# Design review: an antibody Fv against a cyclophilin TM1367-like protein

The target is a cyclophilin TM1367-like domain-containing protein from Nitrososphaerota.

Target sequence: MKRIINVVFLDLDNKNVRIELNDALSPKTFKAILDNLPVEVSINKWGEELYTDRTTIAVGQEDNAKTEVNELDVAYWPEGNALCLFYGPTPISKNGKIITYSPVNIIGKIVDSSNKDDILNQIKERAKVIIGKSI

Starting Fv, with heavy (HC) and light (LC) chains each numbered sequentially: VH: QVQLVQSGAEVKKPGASVKVSCKASGYTFTAVFSHWVRQAPGQGLEWIGYIDLEFGEAYYNQKFKNRVTMTRDTSTSTAYMELSRLRSEDTAVYYCARSYFDEDDYIFAMDIWGQGTTLTVSS VL: DIQMTQSPSSLSASVGDRVTITCKASQSLGGFLRKFLNWYQQKPGKAPKLLIYAASSLQSGVPSRFSGSGSGTDFTLTISPVQAEDFATYYCQQQGPTSATFGAGTKLELK

A model of the two together, with the target as the first chain:
């Protein structure tokens, strides 16, 4: 099962990041996210990761959770109740690998990465977002 | 010898700024993170933030947002914390501390601390 | 952010006693999050000293009479047997990727 969701940056002139979710690795997480959209929350920058503040989405670690992820992976961080967008390395990443702070449930990919530097450079510290299925 | 040596005591008036330095020796400066922690008289420890010493990115406690700036100079192995718009509640001892991340042992802890820098803010 | 509630705020003990200090997180610190739960000792006029990292791992050079345990929301530091040099204040601390929270501290006084 696949679904398109959007992250709309309210403080950045409604810039939009499209994400394709799928249920292959983290099916409980996929359902939990879709059942709880839309979400209005702040998002933080940590190296080249963006991660939300704690959301109302509550789901545990799944069997396929990972601490190494690929560029453009989207994941759910159970311990932070947060959605994570991995544009590139975190401050703890090494040896060409993107390392997460703790295990995450992989749930999809960022569809269009052409604006990576534009998005990352415009976020000073935090930004407000609405995460939803469509507008 | 691994150590962190901080700049000396400061006395400031309300509204002023202070910049505290923390000079590292005995290890690779850019391989770690530098934290700043303060302690008001008779009170507990309060985390201010940390800086990634390799890339210069800092992460702050929201309480200090817009008043604190952390920087470093890799050529002198020195970290800095600047606190602006001082008020009497900022009277405290300010510590720097290093940490490193070890994914194999899951370490992210402040293992080496500076001696502390006393800041007094009085009218 | 996770809040850390430490108890008791102070306690008295004799040399040779077993002492337990508790720290309660406002949210569960699951299996991997507990690894970013640390304990520090601070003596008057001195900088803090790391005792325990990853909830239960003993820092190099720290005596084996110190131990840490816990899961979920509840974490403990145990000192057994208490020695005269253990008079100090103890802090738990949770470390996140962009935040950190200390407990309010527990003062251990020797009788």
């Amino acid at each position: 099962m696949k679904r398109i969701i959007n992250v709309v940056f309210l403080d950045l002139d409604n810039k939009n990041v499209r994400i394709e979710l799928n249920d292959a690795l983290s099916p409980k997480t996929f359902k939990a996210i879709l059942d709880n959209l839309p979400v209005e929350v702040s998002i933080n920058k940590w190296g080249e990761e963006l991660y939300t503040d704690r959301t109302t989405i509550a789901v545990g670690q799944e069997d396929n959770a990972k601490t190494e992820v690929n560029e453009l992976d989207v994941a759910y961080w159970p311990e932070g109740n947060a959605l994570c967008l991995f544009y590139g390395p975190t401050p703890i990443s090494k040896n060409g690998k993107i390392i997460t702070y703790s295990p995450v449930n992989i749930i999809g990919k960022i569809v269009d990465s052409s604006n990576k530097d534009d998005i990352l450079n415009q976020i000073k510290e935090r930004a407000k977002v609405i995460i939803g299925k469509s507008i | 010898q691994v150590q962190l040596v901080q700049s000396g005591a400061e006395v400031k008036k309300p509204g002023a700024s202070v910049k505290v330095s923390c000079k590292a020796s005995g290890y690779t400066f850019t391989a770690v993170f530098s934290h700043w922690v303060r302690q008001a008289p008779g009170q507990g420890l309060e985390w201010i933030g940390y800086i990634d010493l390799e890339f210069g990115e800092a992460y702050y406690n929201q309480k200090f947002k817009n008043r604190v700036t952390m920087t470093r100079d890799t050529s002198t192995s020195t970290a800095y914390m600047e606190l602006s718009r001082l008020r009497s509640e900022d009277t405290a001892v300010y510590y720097c501390a290093r940490s490193y991340f070890d994914e194999d042992d899951y370490i992210f802890a402040m293992d080496i601390w500076g001696q502390g820098t006393t800041l007094t803010v009085s009218s | 952010d996770i809040q850390m509630t430490q108890s008791p705020s102070s306690l008295s003990a004799s040399v040779g006693d077993r002492v337990t200090i508790t720290c309660k997180a406002s949210q569960s610190l699951g299996g991997f999050l507990r690894k970013f739960l640390n304990w520090y000792q601070q003596k008057p006029g001195k900088a803090p000293k790391l005792l325990i990292y990853a909830a239960s791992s003993l820092q190099s050079g720290v005596p084996s009479r110190f131990s840490g345990s816990g899961s979920g929301t509840d974490f403990t530091l145990t000192i057994s047997p208490v020695q005269a040099e253990d008079f100090a204040t103890y802090y738990c601390q949770q470390q996140g990727p962009t935040s950190a929270t200390f407990g309010a501290g527990t003062k251990l006084e020797l009788k």

Every structure and outcome here is a computational prediction, not a measurement.

## Trial 1: HC F101M

HC F101, in CDR-H3, lies against target I92 and Y101. With methionine there, the design scores far below the starting baseline. No reliable pose emerges, so it is only an inference that a flexible chain cannot replace the rigid ring.

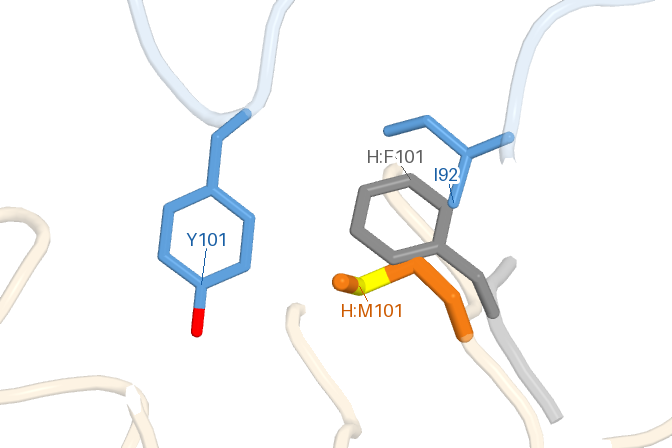
HC F101M, with the old side chain in gray, the new one in orange, and target I92 and Y101 in blue. Only one of the repeated predictions is pictured each time, with dashes for its possible hydrogen bonds; the discussion ignores those that don't recur across predictions.

## Trial 2: LC G31P

LC G31, in CDR-L1, only grazes target E79. The swap to proline is predicted to be beneficial and enters the baseline. Proline is just as peripheral, so contacts do not explain the gain; it may stiffen the loop in a useful shape.

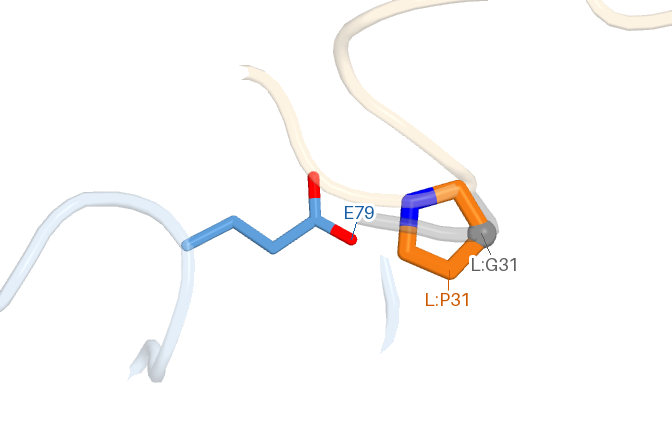
LC G31P beside target E79.

## Trial 3: HC F101Y + LC L33N + LC P97V

HC F101 touches target I92 and Y101. LC L33 meets target E79 and Y101, with a backbone hydrogen bond to E79. LC P97, in CDR-L3, nests among target W46, Y51, W77 and Y101, its backbone bonding to W46.

The calculation strongly disfavors the combination and cannot place the binder confidently. Added polarity at hydrophobic contacts or the loss of proline's rigidity could be responsible, but no swap is isolated.

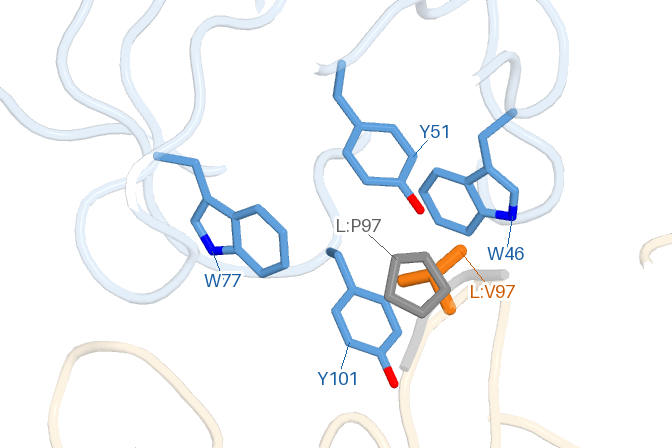
LC P97V, overlaid on the earlier pose, with target W46, Y51, W77 and Y101.

## Trial 4: HC F33M + LC F32Y + LC T98V

HC F33, in CDR-H1, rests on target P91. LC F32 contacts target E79, S102 and P103, its backbone bonding to E79. LC T98 touches target W46 and hydrogen-bonds to Y51.

The modelled interface deteriorates. HC M33 still reaches P91, but LC Y32 loses E79, and LC V98, lacking a hydroxyl, loses Y51. The bond from LC Q27 to target R54 also disappears, along with some aromatic packing. These losses may share the blame.

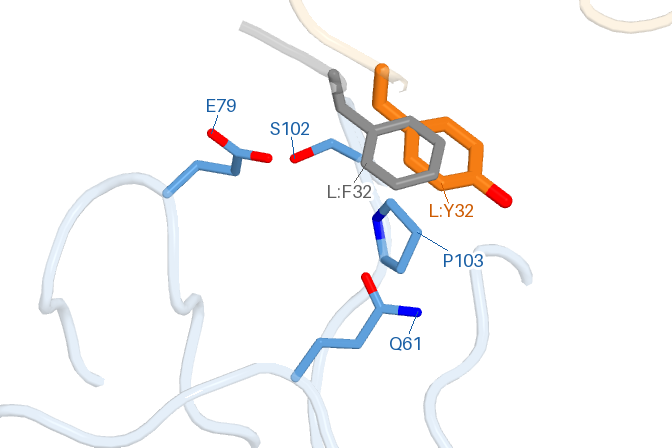
LC F32Y with target Q61, E79, S102 and P103.

## Trial 5: HC F101L

Leucine replaces the ring that spans target I92 and Y101. The variant scores below the baseline. HC L101 keeps I92 but no longer reaches Y101. Together with the methionine result, this suggests that the position needs the ring's shape as well as its hydrophobicity.

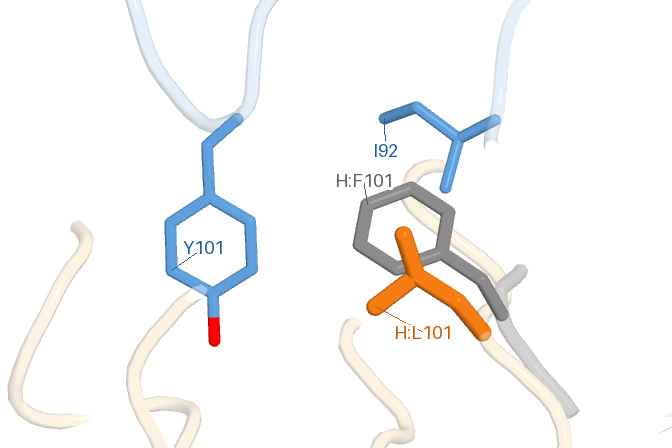
HC F101L with target I92 and Y101.

## Trial 6: HC D52A + LC Q27E + LC T98R

HC D52, in CDR-H2, is at the fringe of target P91. LC Q27 hydrogen-bonds to target R54, while LC T98 touches target W46 and bonds to Y51.

The calculation favors this set, and all three swaps carry forward. LC E27 forms a salt bridge with R54. LC R98 lies along target N44, W46 and Y51, trading the Y51 bond for one to the K45 backbone. HC A52 stays marginal, but HC F55 now meets target P89 and T90, and HC F33 reaches I92. Charge pairing and broader packing probably both help.

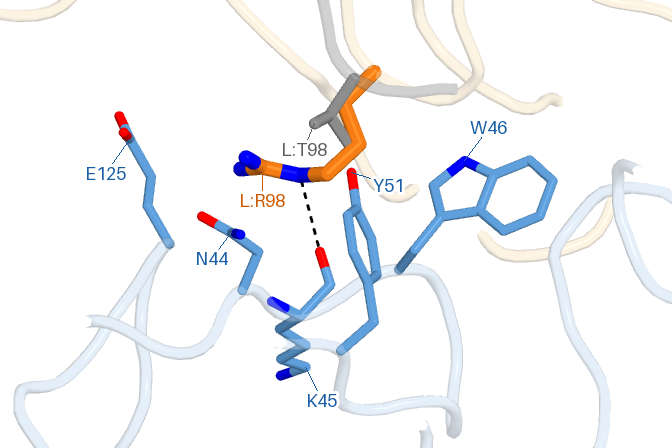
LC T98R with target N44, K45, W46, Y51 and E125.

## Trial 7: HC Y50L + HC F108M + LC G30Y

HC Y50, in CDR-H2, hydrogen-bonds to target W46. HC F108, in CDR-H3, leans on target Y101, and LC G30 skims target E79.

The swaps are predicted to be strongly deleterious. The binder shifts, HC L50 and LC Y30 find no lasting partner, and HC M108 only brushes target I92. HC Y59 and HC F101 lose contacts too. The replaced aromatics may help set the binder's orientation, though the bulky new tyrosine could also disturb it.

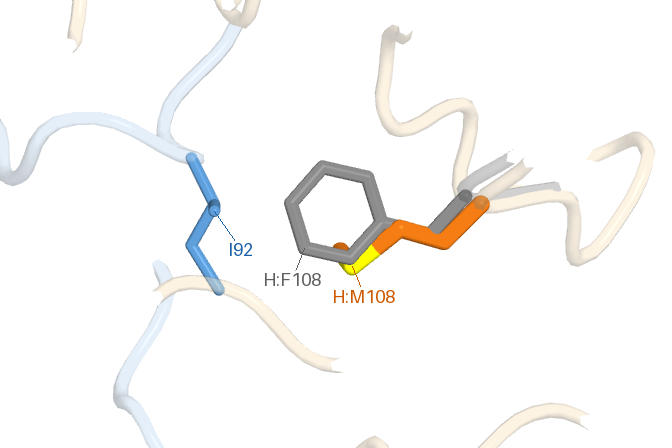
HC F108M near target I92, with the old binder overlaid on the new pose.

## Trial 8: HC F101L + LC E27Q + LC Q95L

HC F101 contacts target I92 and Y101, LC E27 pairs with target R54, and the LC Q95 backbone bonds to target Y101.

This design scores far below the baseline. HC L101 keeps only I92, the salt bridge becomes a hydrogen bond, and HC F108 loses Y101. LC L95 retains the backbone bond. HC F101L alone costs less on an earlier baseline, so the LC swaps may add to the damage.

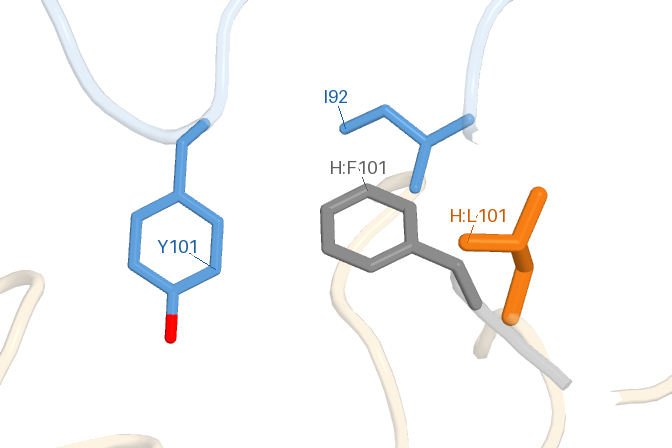
HC F101L alongside target I92 and Y101.

## Trial 9: HC F101M + LC G30K + LC L33R

HC F101 sits against target I92 and Y101. LC G30 borders target E79, while LC L33 touches target W77, E79 and Y101 and bonds to E79 through its backbone.

The modelled interface deteriorates sharply, leaving no trustworthy pose. Positive charges near the acidic E79 do not rescue HC F101M, which could account for the result by itself.

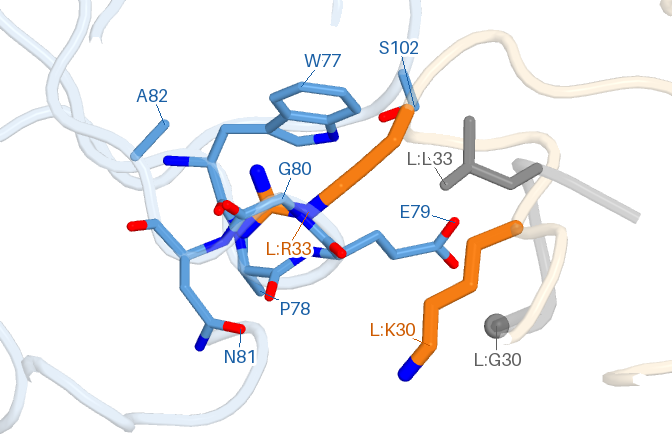
LC L33R + LC G30K, overlaid on the earlier pose, with target residues including W77, E79 and S102.

## Trial 10: HC E103D

HC E103, in CDR-H3, forms a salt bridge with target K94. Shortening it to aspartate is predicted to be about neutral, and the baseline keeps glutamate. HC D103 has no persistent target contact, suggesting that the bridge contributes little, as is common for exposed ion pairs.

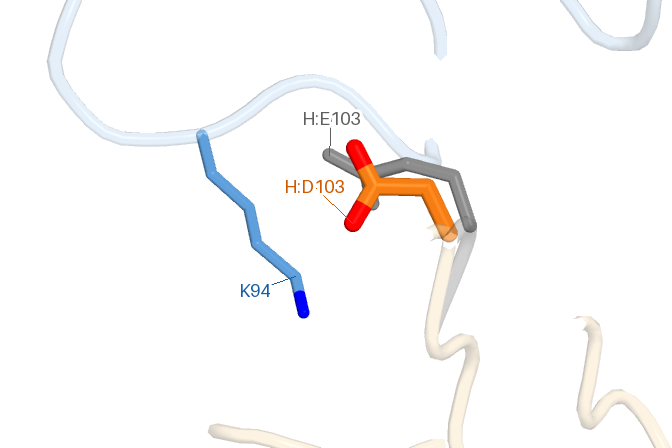
HC E103D with target K94.

## Trial 11: LC G30I

LC G30 makes only glancing contact with target E79. Isoleucine here is disfavored by the calculation. It does settle against E79, but LC L33 loses its backbone bond to that residue and its contacts with target W77 and Y101. The branched side chain probably distorts CDR-L1, costing more than it gains.

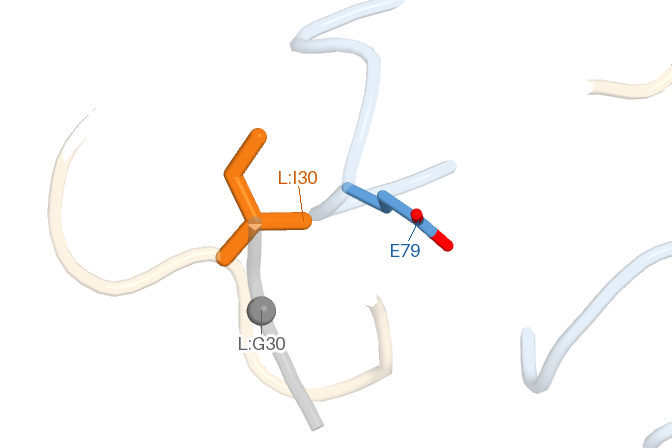
LC G30I with target E79.

## Trial 12: HC Y59W + HC F108V

HC Y59, in CDR-H2, touches target W46 and P91 and hydrogen-bonds to the G47 backbone. HC F108 contacts target Y101.

The pair scores far below the baseline. HC W59 keeps the packing but loses the bond, and HC V108 has no stable contact. HC F101 also leaves target Y101. The missing hydroxyl and thinner packing around Y101 are both plausible causes.

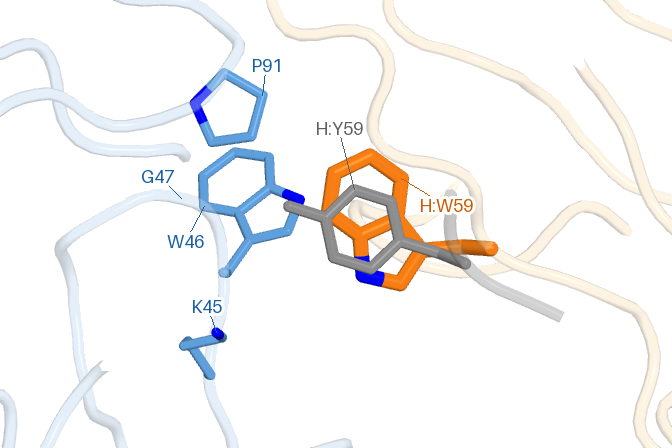
HC Y59W with target K45, W46, G47 and P91.

## Trial 13: HC F108W + LC F36Y

HC F108 and LC F36, in CDR-L1, both press against target Y101.

The modelled interface improves, and both swaps join the baseline. HC W108 spans target W46, I92 and Y101, while LC Y36 adds a hydrogen bond to the Y101 backbone. HC F101 exchanges Y101 for target I99 and a backbone bond to K94, and HC Y106 bonds to target T67. The HC E103 salt bridge and the LC F32 bond to target E79 are lost. The larger ring and added hydroxyl likely outweigh those losses, though their shares cannot be separated.

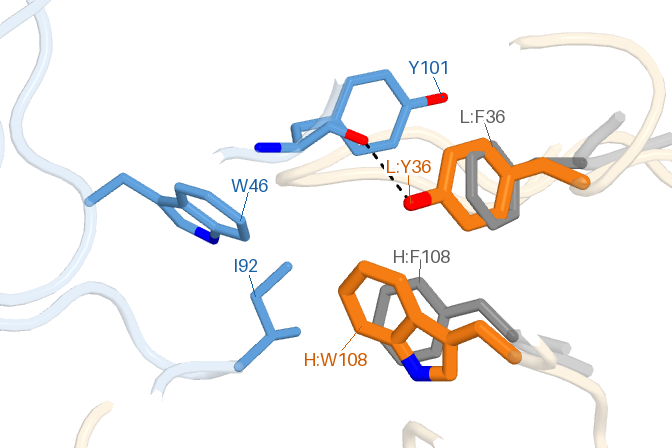
HC F108W + LC F36Y with target W46, I92 and Y101.

## Trial 14: LC R98N

In this baseline, LC R98 lies against target W46 and Y51, bonds to the K45 backbone and forms a salt bridge with E125. Asparagine is predicted to be deleterious. It makes only a hydrogen bond to Y51, and HC E57 loses its bond to the target G47 backbone. Arginine's length and charge appear to suit this site better than a short, neutral side chain.

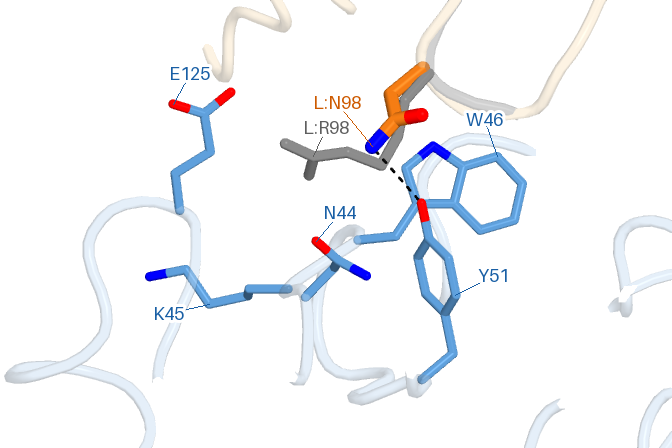
LC R98N with target N44, K45, W46, Y51 and E125.

## Trial 15: LC L33A + LC Y36V

LC L33 touches target E79 and Y101, and LC Y36 rests on Y101 while bonding to its backbone. The calculation strongly disfavors trimming them. LC A33 has no lasting contact and LC V36 scarcely reaches Y101, which probably leaves that target residue poorly enclosed.

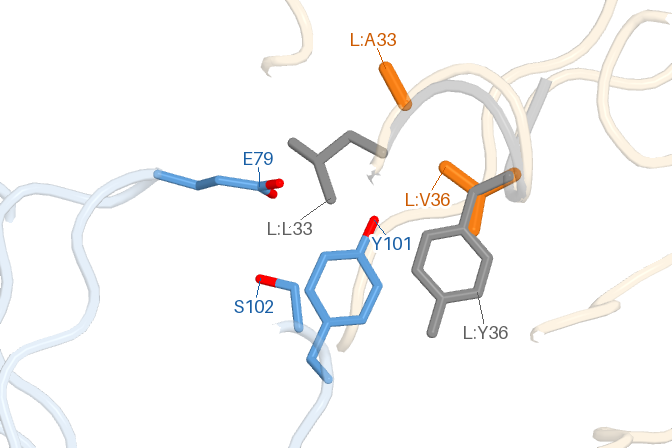
LC L33A + LC Y36V with target E79, Y101 and S102.

## The final design and what the target wants

The best design is the baseline from trial 13, carrying HC D52A + HC F108W + LC Q27E + LC G31P + LC F36Y + LC T98R. It scores far above the start, and its interface is predicted with confidence.

Final sequence: VH: QVQLVQSGAEVKKPGASVKVSCKASGYTFTAVFSHWVRQAPGQGLEWIGYIALEFGEAYYNQKFKNRVTMTRDTSTSTAYMELSRLRSEDTAVYYCARSYFDEDDYIWAMDIWGQGTTLTVSS VL: DIQMTQSPSSLSASVGDRVTITCKASESLGPFLRKYLNWYQQKPGKAPKLLIYAASSLQSGVPSRFSGSGSGTDFTLTISPVQAEDFATYYCQQQGPRSATFGAGTKLELK

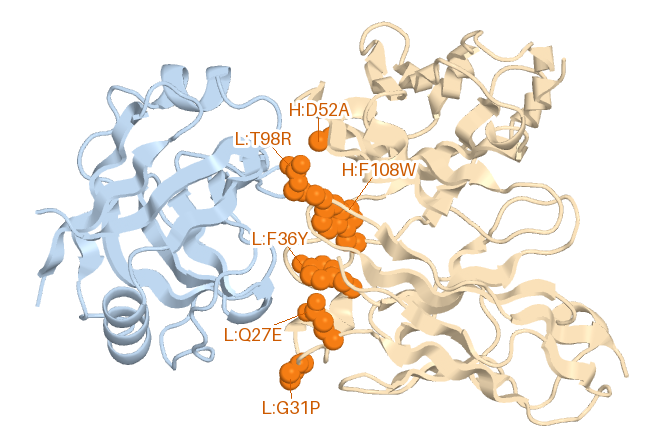
The final complex, with the target in pale blue, the binder in pale orange and side chains changed from the start as orange spheres.

The predictions favor an aromatic, hydrophobic core around target W46, I92 and Y101. The evidence is clearest for phenylalanine at HC 101, where methionine and leucine each score lower. Grouped swaps support tryptophan at HC 108 and tyrosine at LC 36. They also argue for keeping LC L33 and LC P97 for packing, and HC Y50 and HC Y59 for hydrogen bonds to target W46 and G47.

Around that core, the calculation favors complementary charges: arginine at LC 98, reaching target K45 and E125, and, less certainly, glutamate at LC 27, facing target R54. The salt bridge to target K94 appears dispensable. In CDR-L1, glycine at LC 30 followed by proline at LC 31 is preferred. The predictions weigh against bulk at LC 30 and against replacing the core rings with smaller or more flexible side chains.